# Substitutions in a Nanobody Modeled Against a Bacterial Response Regulatory Domain

The starting design is a nanobody that sets its CDR2 and CDR3 loops against a bacterial response regulatory domain-containing protein.

Target: MARILLADDDGMVRDLFERVLAASGHDVRIAQDGHEALGLADSGGAFDVLVTDVHMPGIDGILLAKTLAAKQPGLKVLLMSGFPEQLQRGRAELAGHIETLTKPCSIEDIRAKIAKLTA

Starting design: QVQLQESGGGLVQAGGSLRVSCAASGRTVDDLSVAWFRQAPGKEREFLAAMLYDGFTYYGDSVRGRFTISRDYAKNSVDLQLDGLRPEDTAVYYCAANLRGFSPTKARYYAYWGQGTQVTVSS

The two are predicted to dock like this:
Amino acid sequence: MARILLADDDGMVRDLFERVLAASGHDVRIAQDGHEALGLADSGGAFDVLVTDVHMPGIDGILLAKTLAAKQPGLKVLLMSGFPEQLQRGRAELAGHIETLTKPCSIEDIRAKIAKLTA
Amino acid sequence: QVQLQESGGGLVQAGGSLRVSCAASGRTVDDLSVAWFRQAPGKEREFLAAMLYDGFTYYGDSVRGRFTISRDYAKNSVDLQLDGLRPEDTAVYYCAANLRGFSPTKARYYAYWGQGTQVTVSS
Repeated sequence: MARILLADDDGMVRDLFERVLAASGHDVRIAQDGHEALGLADSGGAFDVLVTDVHMPGIDGILLAKTLAAKQPGLKVLLMSGFPEQLQRGRAELAGHIETLTKPCSIEDIRAKIAKLTA
Repeated sequence: QVQLQESGGGLVQAGGSLRVSCAASGRTVDDLSVAWFRQAPGKEREFLAAMLYDGFTYYGDSVRGRFTISRDYAKNSVDLQLDGLRPEDTAVYYCAANLRGFSPTKARYYAYWGQGTQVTVSS
């Protein structure tokens, strides 16, 4: 199972993803924004997957992913956004294994993206 | 095609209760992720509560512990029980939905909307 860092400023998104990912046997750590996510990465062990919204106050999800990937080159990323062009930009700017997810989405889509990233 | 119709609004005294219903047609409520919002005059629409198609529920901070969302399969509706009502709860209450989708707390993510039902709480 994977160790997952989840960053999103929407409480409903955080609660839903935590429940779905924990039910799949993953170890999930939750951050409300990019600064909290960086703090968890600095104080905790390595993460296998970053799941992040692109549009967050302060440090956006693409910058967060770049910063963490520099510290952990094998880090896999799931980007989320309600705006497909932000996801396209994230794919252009990030190296490595990137998956994207447009909001709104199904619970099945969430599971499938994580399974793909953790396979 | 999904159509939503709210009902159950009205005038109530502070401290009282109301039950508002969001009846769906075109799909069963098991195929819908439904949320309730409200809008007071001059204010933005405020997220209240949601129930996803699989039964997951989530409540906004302002209403947690006072409002309860539930499904009524016989009526094909998603209902919101409003308890401990206060004058500041006065608003038009809207239901919104997506087909089998996860949707955040923001109104812009919802595809289908009802026309709203007025709730007025007197002091």

Residues are numbered sequentially along each chain, not by an antibody convention. CDR2 lies mainly along the target helix bearing Met12 and Leu16, while CDR3 reaches the neighboring target loops around Asp10 and Cys105. All structures and binding effects here are computed rather than measured, and may be mistaken.

## Mutant 1

The substitutions are Leu52 to Gln, Tyr53 to Asn, Phe56 to Tyr and Ser103 to Thr. Leu52 and Phe56 cover the target's Met12 and Leu16, Tyr53 hydrogen-bonds to its Glu108 and Ile107 backbone, and Ser103 grazes its Met12 and Pro104.

When these are modeled, the complex is greatly destabilized. No reliable pose emerges. Added polarity over a nonpolar patch may contribute, but the effects cannot be separated.

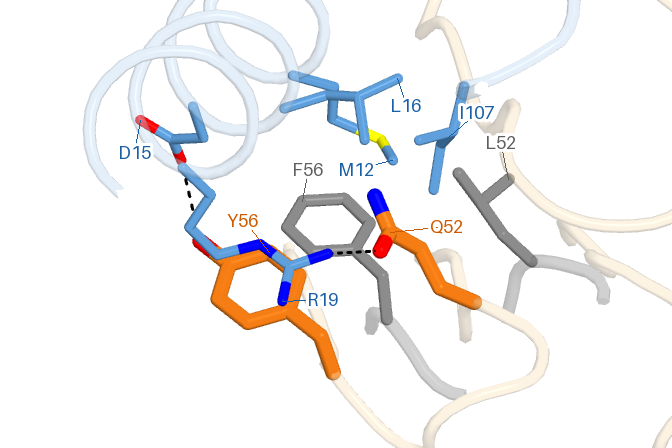
Phe56 to Tyr and Leu52 to Gln near target Met12, Asp15, Leu16, Arg19 and Ile107, with old side chains gray, new ones orange and target residues blue. The close-ups each come from a single predicted structure, whose polar contacts are dashed; a bond that most other predictions lack is treated as absent in the text.

## Mutant 2

Leu52, which rests on the target's Met12 and Leu16, is changed to Phe.

Predicted binding goes down. The ring touches only Met12, the binder's Ala50 and Phe56 lose that residue, and Phe56 also leaves target Asp15. The bulkier side chain probably crowds its neighbors.

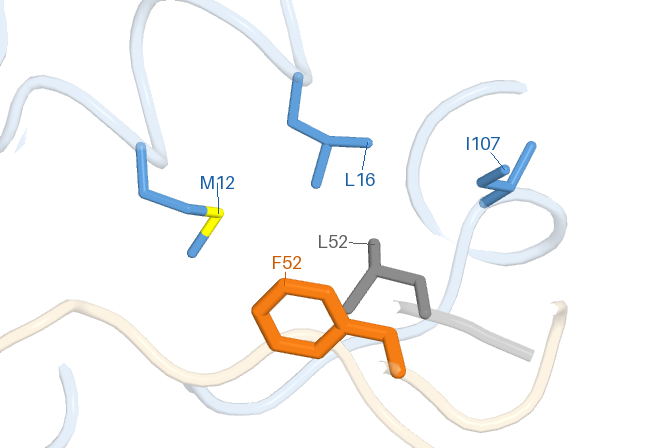
Leu52 to Phe near target Met12, Leu16 and Ile107.

## Mutant 3

This mutant combines Tyr53 to Gly, Tyr58 to Phe, Arg100 to Lys and Lys106 to Asn. Tyr53 and Arg100 bond to the target's Glu108, Tyr58 lies on its Gly11, Met12 and Asp15, and Lys106 brushes its Asp10.

If we introduce these, we can expect much looser binding. The model finds no convincing pose, and no one substitution can be blamed.

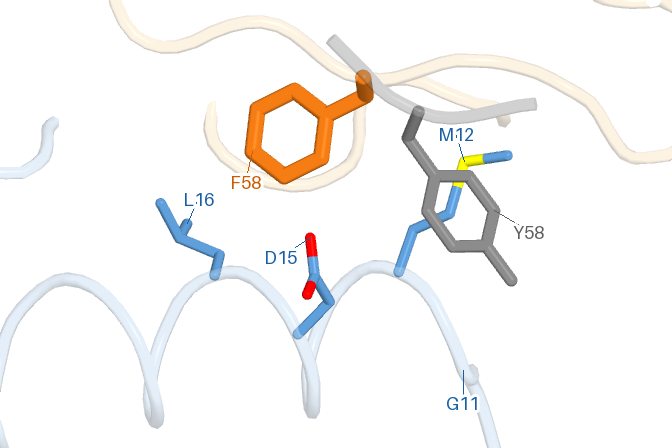
Tyr58 to Phe near target Gly11, Met12, Asp15 and Leu16.

## Mutant 4

Phe56 is changed to Gln. Its ring spans the target's Met12, Asp15, Leu16 and Arg19.

The modeled complex is strongly destabilized, and its pose is uncertain. A flexible, polar amide is probably a poor replacement for a broad ring lying along a helix.

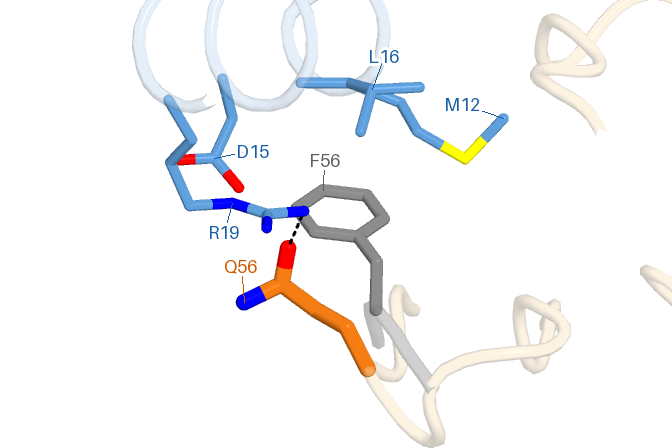
Phe56 to Gln near target Met12, Asp15, Leu16 and Arg19.

## Mutant 5

In CDR3, Pro104 is changed to Ile. The proline sits against the target's Val13 and Lys103.

Predicted binding falls sharply. With no dependable pose to inspect, we can only suggest that the larger, branched side chain fits this space poorly.

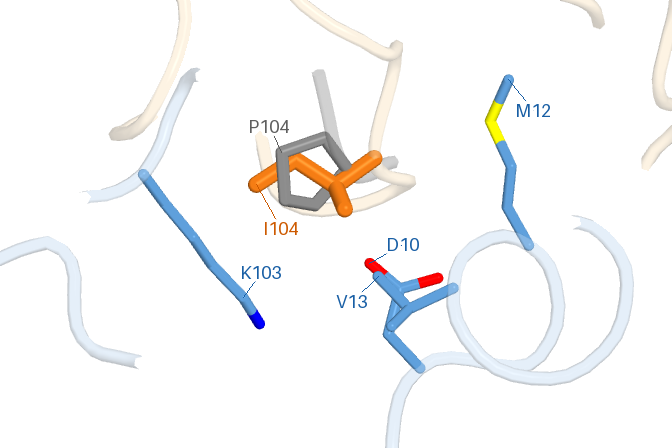
Pro104 to Ile near target Asp10, Met12, Val13 and Lys103.

## Mutant 6

Here we have Tyr53 to Gly, Tyr58 to Phe, Asn98 to Tyr and Tyr109 to Trp. Tyr53 supplies hydrogen bonds and Tyr58 covers the target helix, while Asn98 skims the target's Pro104 and Tyr109 meets its Gly82 and Lys103.

We can expect far looser binding, again without a credible pose. The first two substitutions recur from mutant 3, but neither is tested alone.

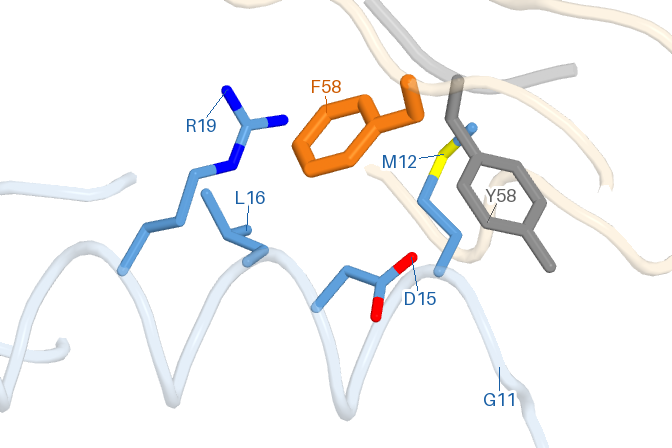
Tyr58 to Phe near target Gly11, Met12, Asp15, Leu16 and Arg19.

## Mutant 7

The substitutions are Tyr53 to Asp, Phe102 to Gln, Ser103 to Phe and Pro104 to Ser. Tyr53 bonds to the target's Ile107 and Glu108. Phe102 covers its Met12, Val13, Leu16 and Cys105, pairing backbones with Cys105. Ser103 makes only glancing contact, and Pro104 meets target Val13 and Lys103.

When these are modeled, the complex is greatly stabilized. This becomes the best design so far, and all four substitutions carry forward.

Phe103 takes over the nonpolar patch and the backbone hydrogen bond, also reaching the target's Ser106 and Ile110. Gln102 lies against target Pro104 and Cys105 and bonds to the Pro104 backbone. Ser104 bonds to target Asp10, while Asp53 makes no lasting contact. Moving the ring along by one position plausibly lets the loop combine nonpolar packing with new polar bonds, although no substitution can be credited individually.

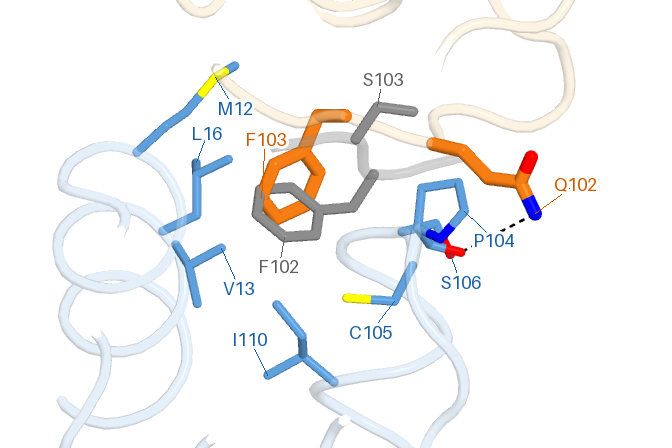
Phe102 to Gln and Ser103 to Phe near target Met12, Val13, Leu16, Pro104, Cys105, Ser106 and Ile110.

## Mutant 8

This mutant has Leu52 to Lys, Thr105 to Asn, Arg108 to Thr and Tyr109 to Ser. Leu52 now touches the target's Met12, Leu16 and Ile107. Thr105 hydrogen-bonds to its Asp10, Arg108 leans on its Phe83, and Tyr109 covers its Gly82, Lys103 and Pro104.

Predicted binding drops steeply, and no pose is well defined. Placing a charge against nonpolar residues is one of several possible causes.

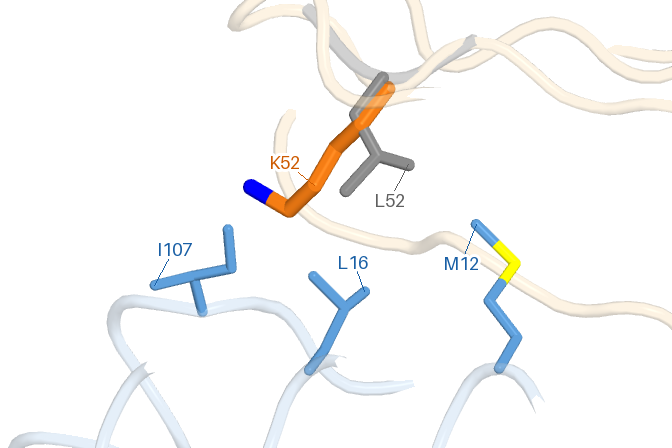
Leu52 to Lys, laid onto the earlier design's pose, near target Met12, Leu16 and Ile107.

## Mutant 9

Leu52, in contact with the target's Met12, Leu16 and Ile107, is changed to Ser.

If we introduce this, we can expect much looser binding. Serine scarcely reaches Met12, and the binder's Phe103 trades its packing against target Cys105 and Ile110 for Ile107. A short, polar side chain apparently leaves the patch underfilled.

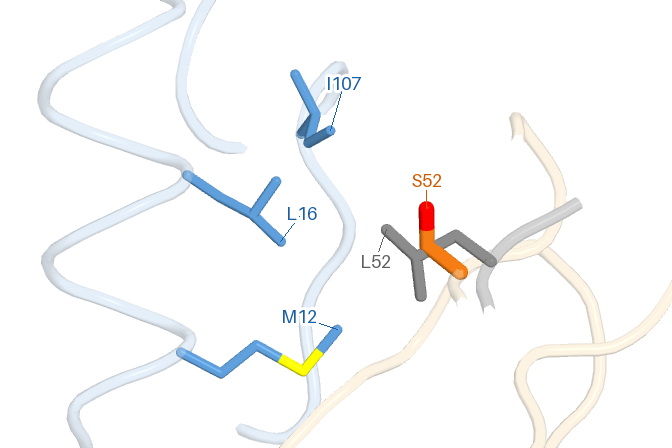
Leu52 to Ser near target Met12, Leu16 and Ile107.

## Mutant 10

Gly101 is changed to Pro. The glycine passes lightly over the target's Cys105, Ser106 and Ile107.

The modeled complex is severely destabilized and has no reliable pose. Proline restricts the backbone and may prevent the loop shape that presents the binder's Phe103.

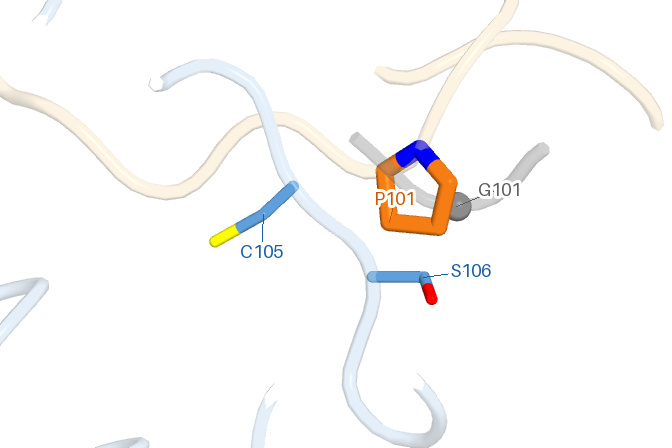
Gly101 to Pro near target Cys105 and Ser106.

## Mutant 11

Phe103 is changed to Leu. The ring sits among the target's Met12, Val13, Leu16, Cys105, Ser106 and Ile110.

Predicted binding goes far down. Leucine keeps only Met12 and Leu16, and the backbone bond to Cys105 disappears. Although nonpolar, it seems too small to bridge the target's helix and loop.

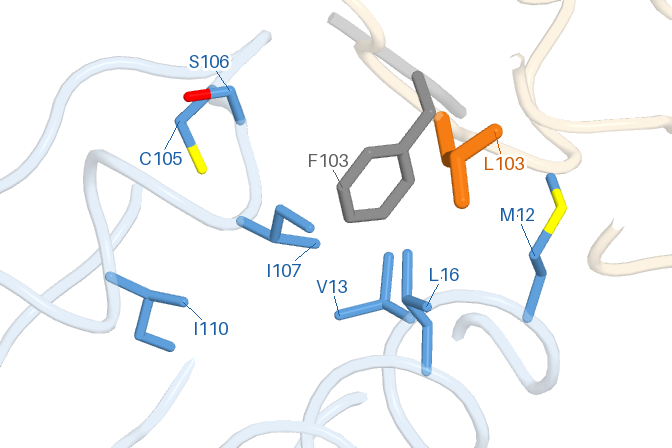
Phe103 to Leu near target Met12, Val13, Leu16, Cys105, Ser106, Ile107 and Ile110.

## Mutant 12

Arg100 is changed to Leu. In the best design so far, it no longer forms a salt bridge with the target's Glu108 and only grazes its Ser106.

We can expect tighter binding, so Leu100 carries forward into the new best design so far. Leucine likewise just grazes Ser106. The binder's Phe103 exchanges target Ile110 for Ile107, Leu52 leaves Ile107, and Gln102 loses its hydrogen bond. These contacts do not explain the gain.

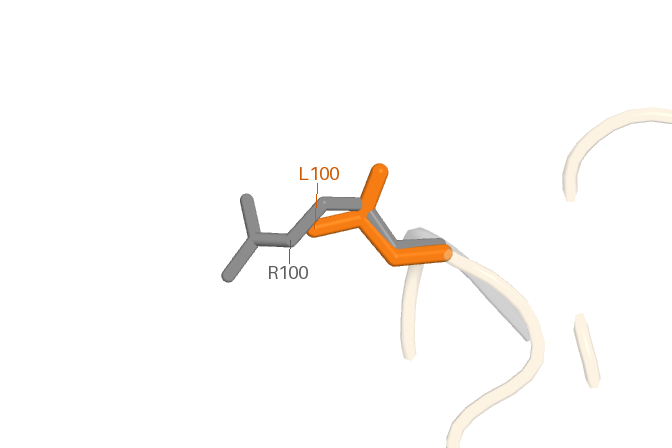
Arg100 to Leu, with no target residue close enough to be drawn.

## Mutant 13

Tyr58, which lies over the target's Gly11, Met12 and Asp15, is changed to Ala.

When this is modeled, the complex is greatly destabilized, with no trustworthy pose. Glycine leaves a flat spot on the helix that a ring can cover closely, and alanine probably cannot reach it.

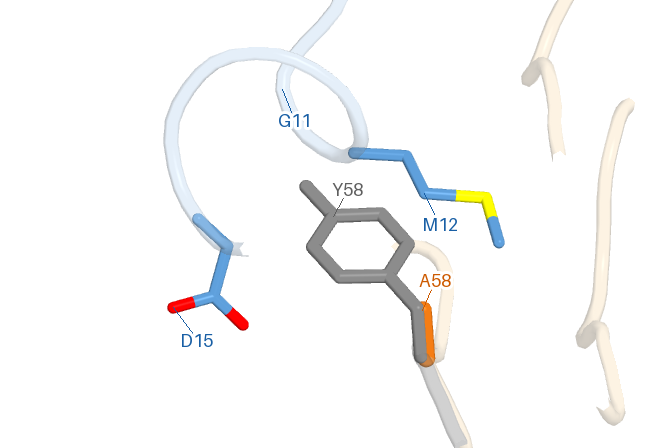
Tyr58 to Ala, laid onto the earlier design's pose, near target Gly11, Met12 and Asp15.

## Mutant 14

The substitutions are Tyr58 to Asp, Phe103 to Ser, Thr105 to Arg and Tyr109 to Ile. Tyr58 and Phe103 both contact the target's Met12, Thr105 bonds to its Asp10, and Tyr109 covers its Gly82, Lys103 and Pro104.

Predicted binding falls a long way, and the pose is unresolved. Losing several rings together may be responsible, and Asp58 could also repel target Asp15.

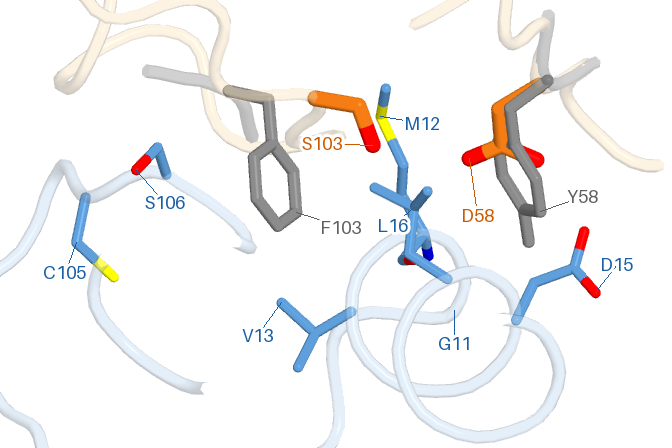
Phe103 to Ser and Tyr58 to Asp, laid onto the earlier design's pose, near target Gly11, Met12, Val13, Asp15, Leu16, Cys105 and Ser106.

## Mutant 15

Leu52 to Phe returns, now with the altered CDR3. The leucine touches the target's Met12 and Leu16.

We can expect much looser binding. This time no convincing pose forms. Taken with mutant 9, this suggests that the site needs both the size and the nonpolar character of leucine.

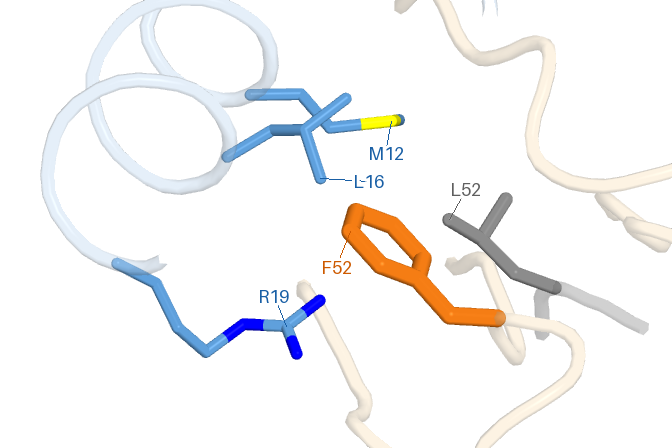
Leu52 to Phe near target Met12, Leu16 and Arg19.

## Mutant 16

Phe103 to Leu is repeated with Leu100 present. The ring contacts the target's Met12, Val13, Leu16 and Cys105 through Ile107.

The modeled complex is strongly destabilized. Leucine holds only Met12 and loses the backbone bond. The binder's Leu52 leaves Met12 as Phe47 meets it, and Gln102 slips from target Pro104 and Cys105 to Ser106. The ring appears to keep its neighbors in position.

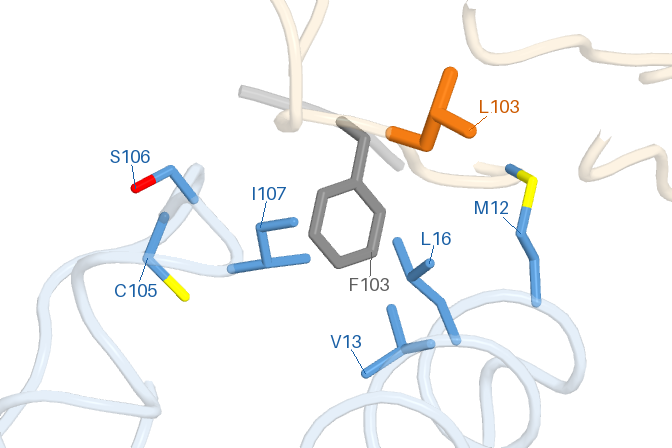
Phe103 to Leu near target Met12, Val13, Leu16, Cys105, Ser106 and Ile107.

## Mutant 17

Tyr109, which rests on the target's Gly82, Lys103 and Pro104, is changed to Glu.

Predicted binding goes down. Glutamate loses Gly82 and touches Lys103 without forming a salt bridge. The binder's Ser104 loses its bond to target Asp10, and Lys106 switches its salt bridge from target Asp9 to Asp10. New contacts with target Phe83 and Ile110 evidently do not compensate, perhaps because tyrosine's broad face seats the loop better.

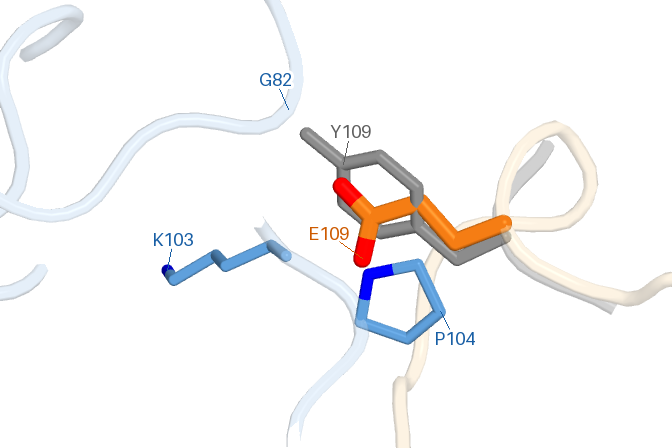
Tyr109 to Glu near target Gly82, Lys103 and Pro104.

## The final design

The best design overall is mutant 12, carrying Tyr53 to Asp, Arg100 to Leu, Phe102 to Gln, Ser103 to Phe and Pro104 to Ser. It is predicted to bind far better than the start, with a confidently modeled interface.

Final design: QVQLQESGGGLVQAGGSLRVSCAASGRTVDDLSVAWFRQAPGKEREFLAAMLDDGFTYYGDSVRGRFTISRDYAKNSVDLQLDGLRPEDTAVYYCAANLLGQFSTKARYYAYWGQGTQVTVSS

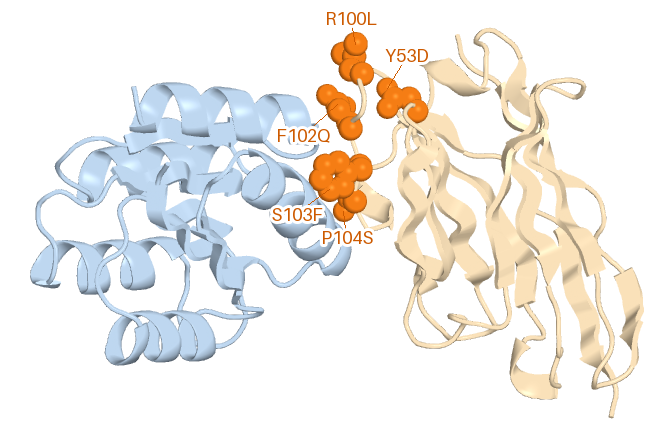
The whole final complex, with the target pale blue, the binder pale orange and side chains that differ from the start as orange spheres.

## What this target wants

The predictions favor close nonpolar coverage of the target's Met12, Val13 and Leu16. On the binder, this means Phe103 bridging to target Cys105 with a backbone hydrogen bond, a medium-sized Leu52, and the rings of Phe56 and Tyr58 along the helix. Tyr109 extends the coverage to the target's Gly82, Lys103 and Pro104.

At the edge, the favored design meets the target's acidic Asp9 and Asp10 with a salt bridge from Lys106 and hydrogen bonds from Ser104 and Thr105, though these roles are not tested singly. The starting bonds to target Glu108 appear dispensable, and Leu is preferred to Arg at binder position 100 for reasons that remain unclear.

The predictions argue against replacing the binder's interface rings with smaller or polar side chains, enlarging or shrinking Leu52, and putting proline at 101. Ile at 104 is also disfavored in the starting loop.